A phenylalanine on a loop, with several aspartates nearby, was the most distinctive residue of this site on an anti-sigma factor antagonist from Streptomyces. Next to the loops lay a helical surface of mostly hydrophobic side chains, edged by an arginine.

Target sequence: MLSSPNEDRAVRISTRQERSALVLTVSGDLDIDSVAPLGLALTAAADDDSGPVVVDLSGVGFADSTTVNVLLQGHTALGDRLRLAAPSPFMRRLIDVIGLGSALPVLPTVDDAIDAVLPS

Starting minibinder, 68 residues: SKNRREISRLYREFVYLYQELGSEEYEEIGDEIFLFWLSGNSTEEEDKEMIEYIKELIEKAKKEIEEQ

In silico complex, binder last:
Amino acid sequence: MLSSPNEDRAVRISTRQERSALVLTVSGDLDIDSVAPLGLALTAAADDDSGPVVVDLSGVGFADSTTVNVLLQGHTALGDRLRLAAPSPFMRRLIDVIGLGSALPVLPTVDDAIDAVLPS
Amino acid sequence: SKNRREISRLYREFVYLYQELGSEEYEEIGDEIFLFWLSGNSTEEEDKEMIEYIKELIEKAKKEIEEQ
Repeated sequence: MLSSPNEDRAVRISTRQERSALVLTVSGDLDIDSVAPLGLALTAAADDDSGPVVVDLSGVGFADSTTVNVLLQGHTALGDRLRLAAPSPFMRRLIDVIGLGSALPVLPTVDDAIDAVLPS
Repeated sequence: SKNRREISRLYREFVYLYQELGSEEYEEIGDEIFLFWLSGNSTEEEDKEMIEYIKELIEKAKKEIEEQ
């Protein structure tokens, strides 16, 4: 039996500093088995940086409730620093259905997220 | 729980099937499944019922793909 057809949906996270922000670029399918690296990256960002932390969701094709929990835990650790950017069509619908945008800033592009002036 | 993990696995499969179909009806059902799962209030029996429901949706969606 061949392995799972989801091998090209493996989670990848890369980081870069862009202007004042740390940008976490995430791709793949996020679930209970694959979300831990995102959680670790958000925790590390809370410890090391003082500027915006932007999660680039453009490559995320799927997320389950564990991903939502990790993002909310990241918000607890980072406060106003945490911003979500460039959600895929799936992520945009998910964010809208659950109302995540009321808890976390969601912006159309990474540049918007880096530059955002947040009222909260 | 092992049932909650199974729901997540089945939900993922259903999402990819209905995206292939382009079905707004199935997409709305997927939203309801996610909200059920996110609530965290379900009983073990309700989780088992959800598992069987998603399996039926998956089979129906696969058949519709084959018929297109």

All structures here were predicted, and every verdict on binding came from scoring those modelled interfaces, with nothing measured. In the starting design, binder helix 1 lay across that phenylalanine, target Phe62, and the acidic loop from Asp29 to Asp33. Helix 2 covered target Ser65 and the stretch from Arg93 to Ile98. Each variant made one change to the parent sequence, meaning the best design up to that point.

Changing serine 8 to tyrosine, in binder helix 1, gave a variant that was far inferior by the score. The serine had formed a hydrogen bond with target Asp64, whereas with tyrosine the binder could not be placed reliably on the target. The likely reason was that a large ring did not fit where a short side chain had sat close to the loop.

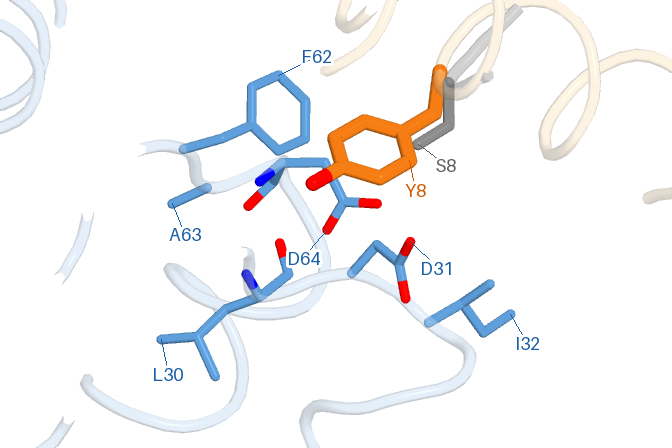
Serine 8 to tyrosine, laid onto the parent's pose, with the old side chain gray, the new one orange and target residues, including Ile32, Phe62 and Asp64, blue. The close-ups each come from a single predicted structure, whose polar contacts are dashed; the text follows the consensus of the predictions, so the two can differ.

Glutamine 19 to isoleucine, further along helix 1, left the score about level, and the parent sequence was retained. Gln19 had only grazed target Phe90, and the isoleucine made no consistent contact, so the added hydrophobic surface apparently found no partner.

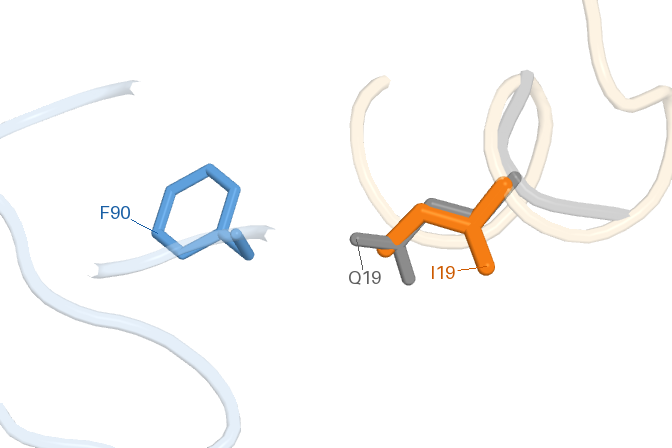
Glutamine 19 to isoleucine, shown with target Phe90.

In helix 2, phenylalanine 34 to tyrosine was inferior by the score. Phe34 had nestled against target Asp64, Ser65, Val68, Leu94 and Ile98. The tyrosine added hydrogen bonds to the backbone of Asp64 and Ser65 but lost Val68, while binder Val15 came away from target Phe62. The new bonds may not have repaid the cost of fitting a hydroxyl into a partly hydrophobic space.

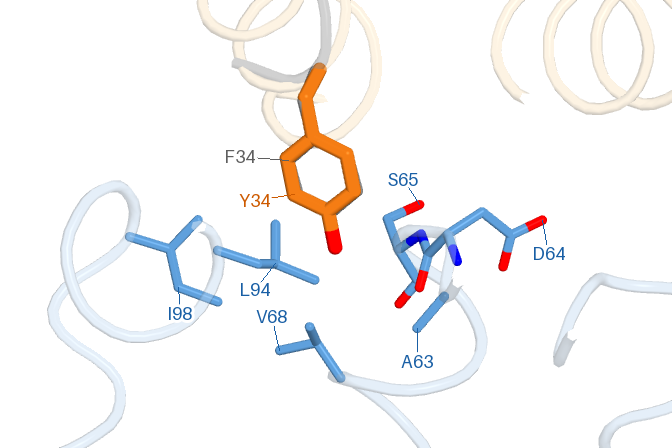
Phenylalanine 34 to tyrosine, among target Asp64, Ser65, Val68, Leu94 and Ile98.

The variant with arginine 5 changed to tyrosine also scored as inferior. Near the start of helix 1, Arg5 had rested on target Ile32 and formed a salt bridge with target Asp33. Tyrosine preserved the packing but had no charge to offer the aspartate, which suggested that the ion pair mattered here.

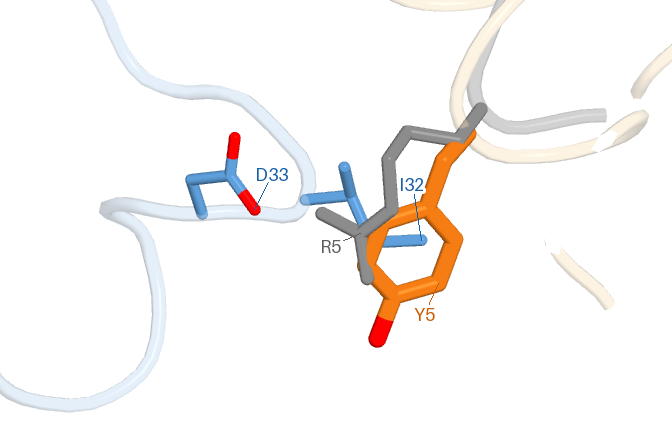
Arginine 5 to tyrosine, beside target Ile32 and Asp33.

Arginine 12 to glutamate, midway along helix 1, proved far inferior by the score. The arginine had lain against target Asp29 and Phe62, forming salt bridges with target Asp29 and Asp31. The variant yielded no dependable binding arrangement, most plausibly because the glutamate put a negative charge opposite those aspartates.

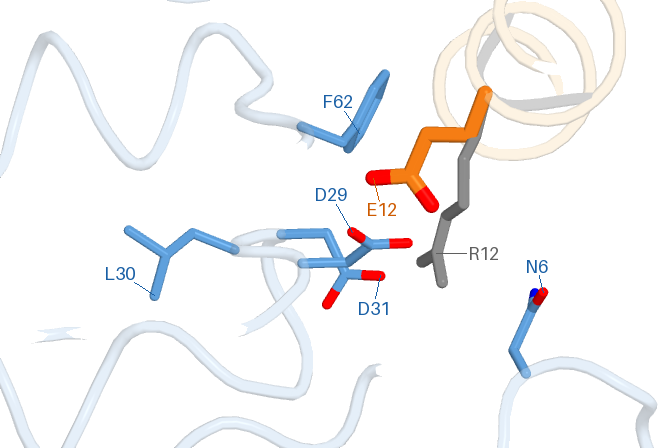
Arginine 12 to glutamate, laid onto the parent's pose near target Asp29, Asp31 and Phe62.

Changing tryptophan 37 to serine in helix 2 made the design superior by the score, and this variant became the parent sequence. The tryptophan had leaned on target Asp64 and Ser65, while the serine only brushed Ser65. Elsewhere, binder Tyr11 gained packing against target Asp64. Removing the bulky indole may have let the binder settle more comfortably onto this polar patch, an example of how a residue can touch the target without helping.

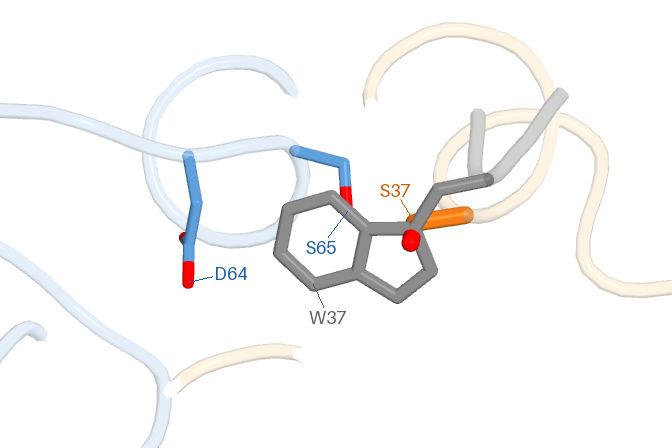
Tryptophan 37 to serine, next to target Asp64 and Ser65.

With Ser37 in place, arginine 12 to lysine was superior by the score and was carried forward too. Lysine kept the packing against target Asp29 and Phe62 and the salt bridges to target Asp29 and Asp31, and binder Arg9 gained a salt bridge to target Asp33. The contacts at position 12 did not themselves explain the gain, although the more compact charged group may have suited the acidic loop.

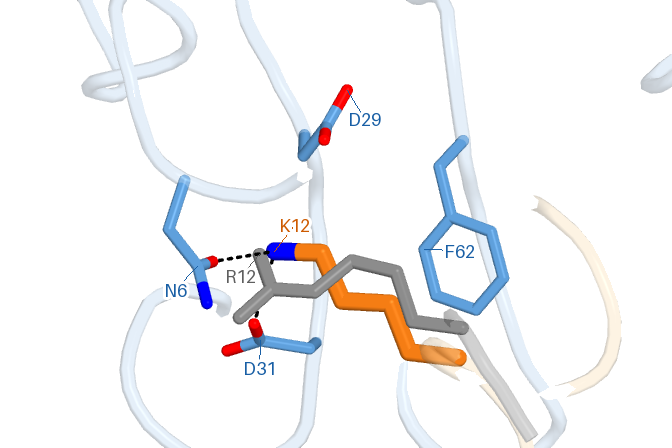
Arginine 12 to lysine, with target Asn6, Asp29, Asp31 and Phe62.

Serine 8 to tyrosine, repeated on this updated parent sequence, was again far inferior by the score. By now Ser8 touched target Ile32 as well as hydrogen bonding to target Asp64, and the tyrosine once more left the binder's placement uncertain. The changes at binder positions 12 and 37 had seemingly opened no room for a ring.

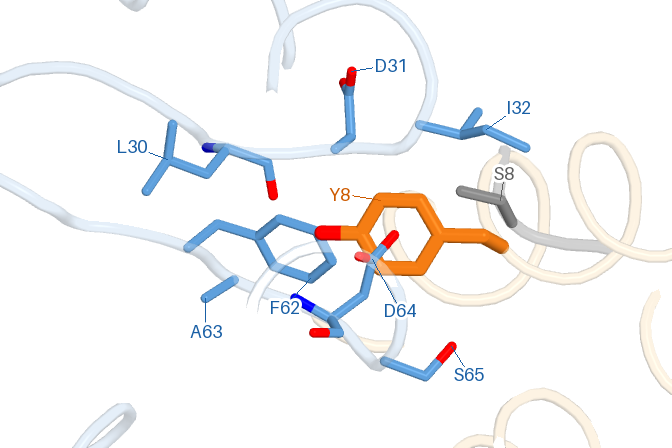
Serine 8 to tyrosine, laid onto the parent's pose among target Ile32, Phe62, Asp64 and Ser65.

A variant changing serine 37 to leucine came out inferior by the score. Like the serine, the leucine only skimmed target Ser65, but over in helix 1, Ser8 lost its contact with target Ile32 and binder Arg9 lost its bridge to target Asp33. Since serine had outscored both tryptophan and leucine, a larger hydrophobic group here probably disturbed the way the whole binder sat.

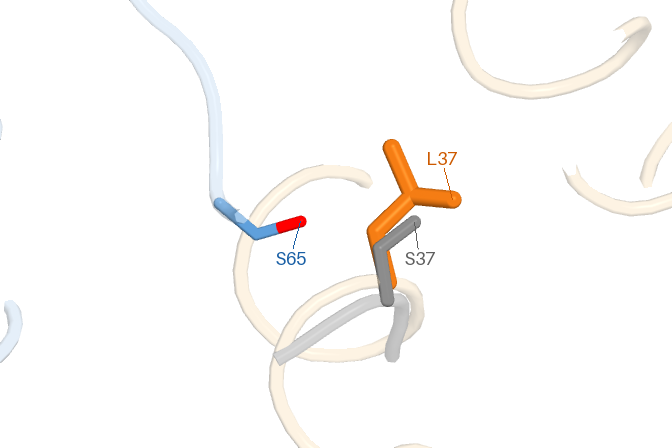
Serine 37 to leucine, beside target Ser65.

By the score, valine 15 to leucine in helix 1 was inferior to the parent sequence. Both side chains lay against target Phe62 and Phe90. The variant also reached the target's N-terminus, with binder Tyr16 touching target Ser3 and binder Gln19 hydrogen bonding to the backbone of target Leu2. These additions did not account for the decline; perhaps the longer leucine fitted less well against the aromatic rings.

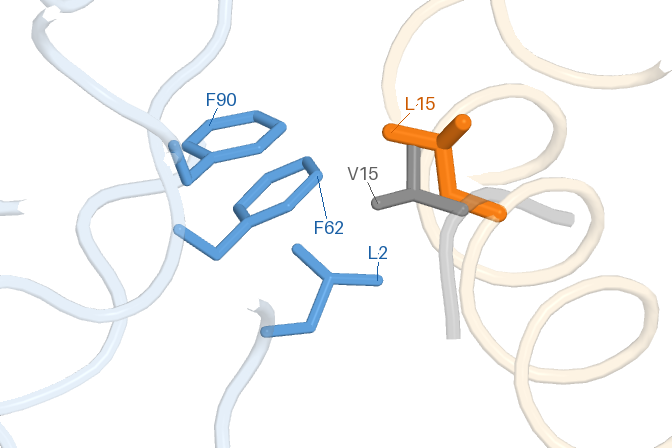
Valine 15 to leucine, with target Leu2, Phe62 and Phe90.

Phenylalanine 34 to tyrosine, now alongside binder Ser37 and Lys12, was far inferior by the score. This time the tyrosine kept all of the phenylalanine's packing partners, including target Val68, and added a hydrogen bond to the backbone of target Asp64. Lost packing therefore could not explain both tyrosine results. The common factor was the hydroxyl, which may have been crowded or costly to remove from water.

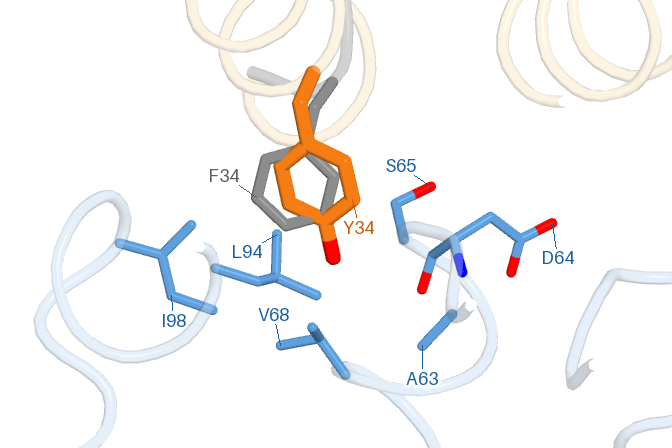
Phenylalanine 34 to tyrosine, surrounded by target Asp64, Ser65, Val68, Leu94 and Ile98.

Changing phenylalanine 34 to valine gave a score comparable to that of the parent sequence, which kept its phenylalanine. Of the ring's partners, valine reached only target Leu94. Binder Leu35 picked up target Ile98, while binder Lys12 lost its packing and salt bridge with target Asp29. The contacts did not readily explain so even a result, but it suggested that staying nonpolar mattered more at position 34 than filling the space.

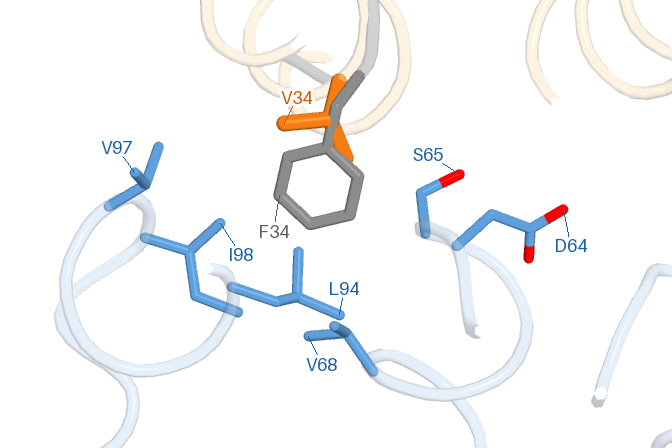
Phenylalanine 34 to valine, with target Ser65, Val68, Leu94, Val97 and Ile98.

Arginine 4 to isoleucine, early in helix 1, made no appreciable difference to the score and was not kept. Either side chain had only glancing contact with target Ile32, as expected at the rim of an interface. The salt bridge from binder Arg9 to target Asp33 disappeared without evident cost, hinting that this pair contributed little.

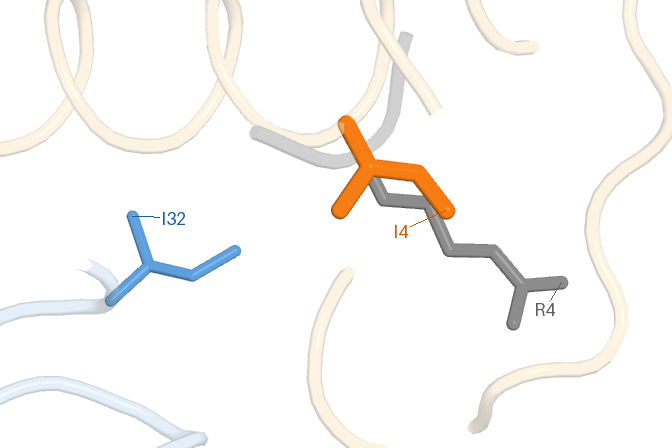
Arginine 4 to isoleucine, near target Ile32.

The change of binder arginine 9 to tyrosine was superior by the score and entered the parent sequence. In place of the arginine's salt bridge, this helix 1 tyrosine hydrogen bonded to target Asp33 and packed against both Ile32 and Asp33. Binder Phe34 also gained contact with target Val97. The ring plausibly covered the loop's isoleucine while still offering the aspartate a polar partner. The same substitution at position 5 had given up a salt bridge with no new contact in return.

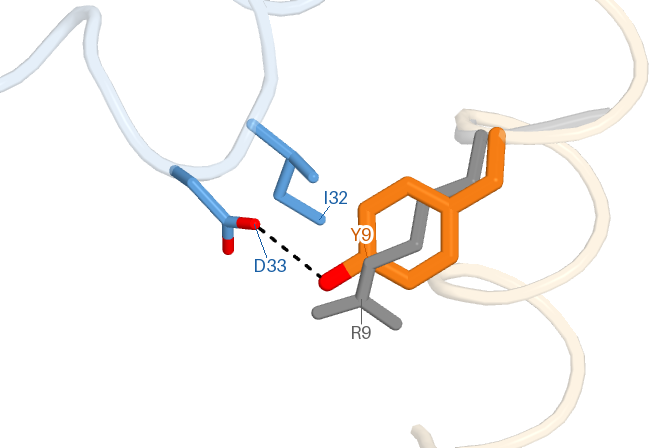
Binder arginine 9 to tyrosine, beside target Ile32 and Asp33.

In helix 2, glutamate 27 to tryptophan produced an inferior score. Glu27 had both packed against target Arg93 and formed a salt bridge with it. The tryptophan stayed in contact with Arg93 and reached target Phe90, and binder Glu24 formed a bridge to the arginine instead. Neither gain appeared to make up for the original ion pair.

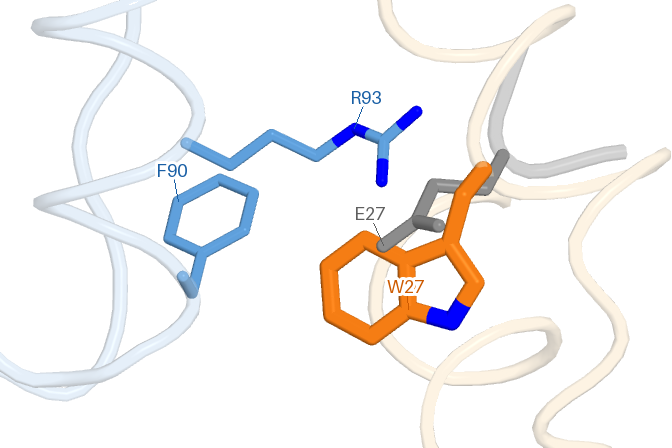
Glutamate 27 to tryptophan, with target Phe90 and Arg93.

Glutamate 27 to asparagine was likewise inferior by the score. Asparagine still touched target Arg93 but could not form the salt bridge. Binder Glu24 again paired with the arginine, and binder Phe34 lost target Val97. A large aromatic residue and a small polar one had both fallen short, which pointed to the negative charge at position 27 as the useful feature.

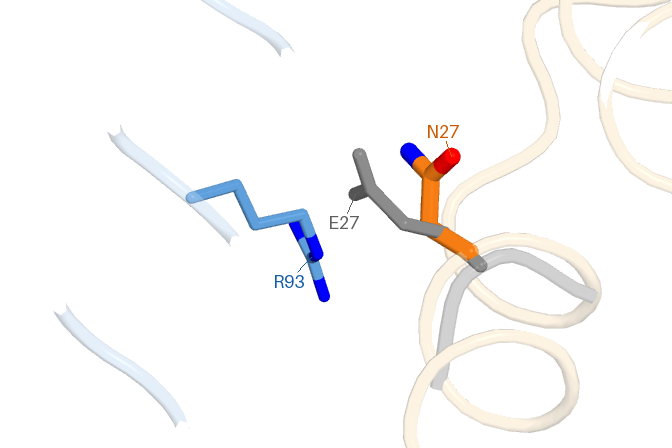
Glutamate 27 to asparagine, beside target Arg93.

The best design overall combined tryptophan 37 to serine, arginine 12 to lysine and arginine 9 to tyrosine. It was far superior to the starting design by the score, and its interface was predicted with confidence.

Final sequence: SKNRREISYLYKEFVYLYQELGSEEYEEIGDEIFLFSLSGNSTEEEDKEMIEYIKELIEKAKKEIEEQ

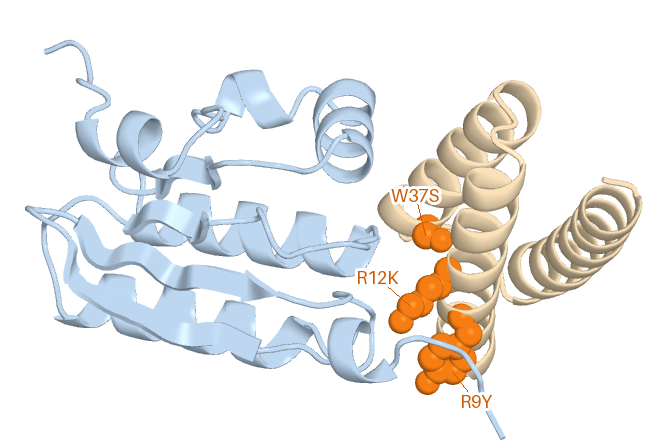
The whole final complex, with the target pale blue, the binder pale orange and the side chains that differ from the start as orange spheres.

Along the target's acidic loop, the predictions favored positive charge at binder positions 5 and 12: arginine facing target Asp33, and lysine in preference to arginine facing target Asp29 and Asp31. Between them, they favored a tyrosine at position 9 to cover target Ile32 and hydrogen bond to Asp33, and a small serine at position 8 to meet target Asp64. Binder Tyr11, Val15 and Tyr16 gathered around target Phe62, with valine preferred to leucine; those tyrosines were never varied.

On helix 2, the predictions favored a glutamate at position 27 for target Arg93, a small polar residue at 37, and a nonpolar one at 34, where phenylalanine made the broader contact but valine scored similarly. Binder Asp31 also paired with target Arg93, and binder Leu35 and Leu38 covered target Val97 and Ile98, though these positions went untested. The changes most strongly disfavored for predicted binding were a bulky ring at 8, a negative charge at 12 and a tyrosine at 34, followed by loss of charge at 5 or 27 and extra bulk at 15 or 37.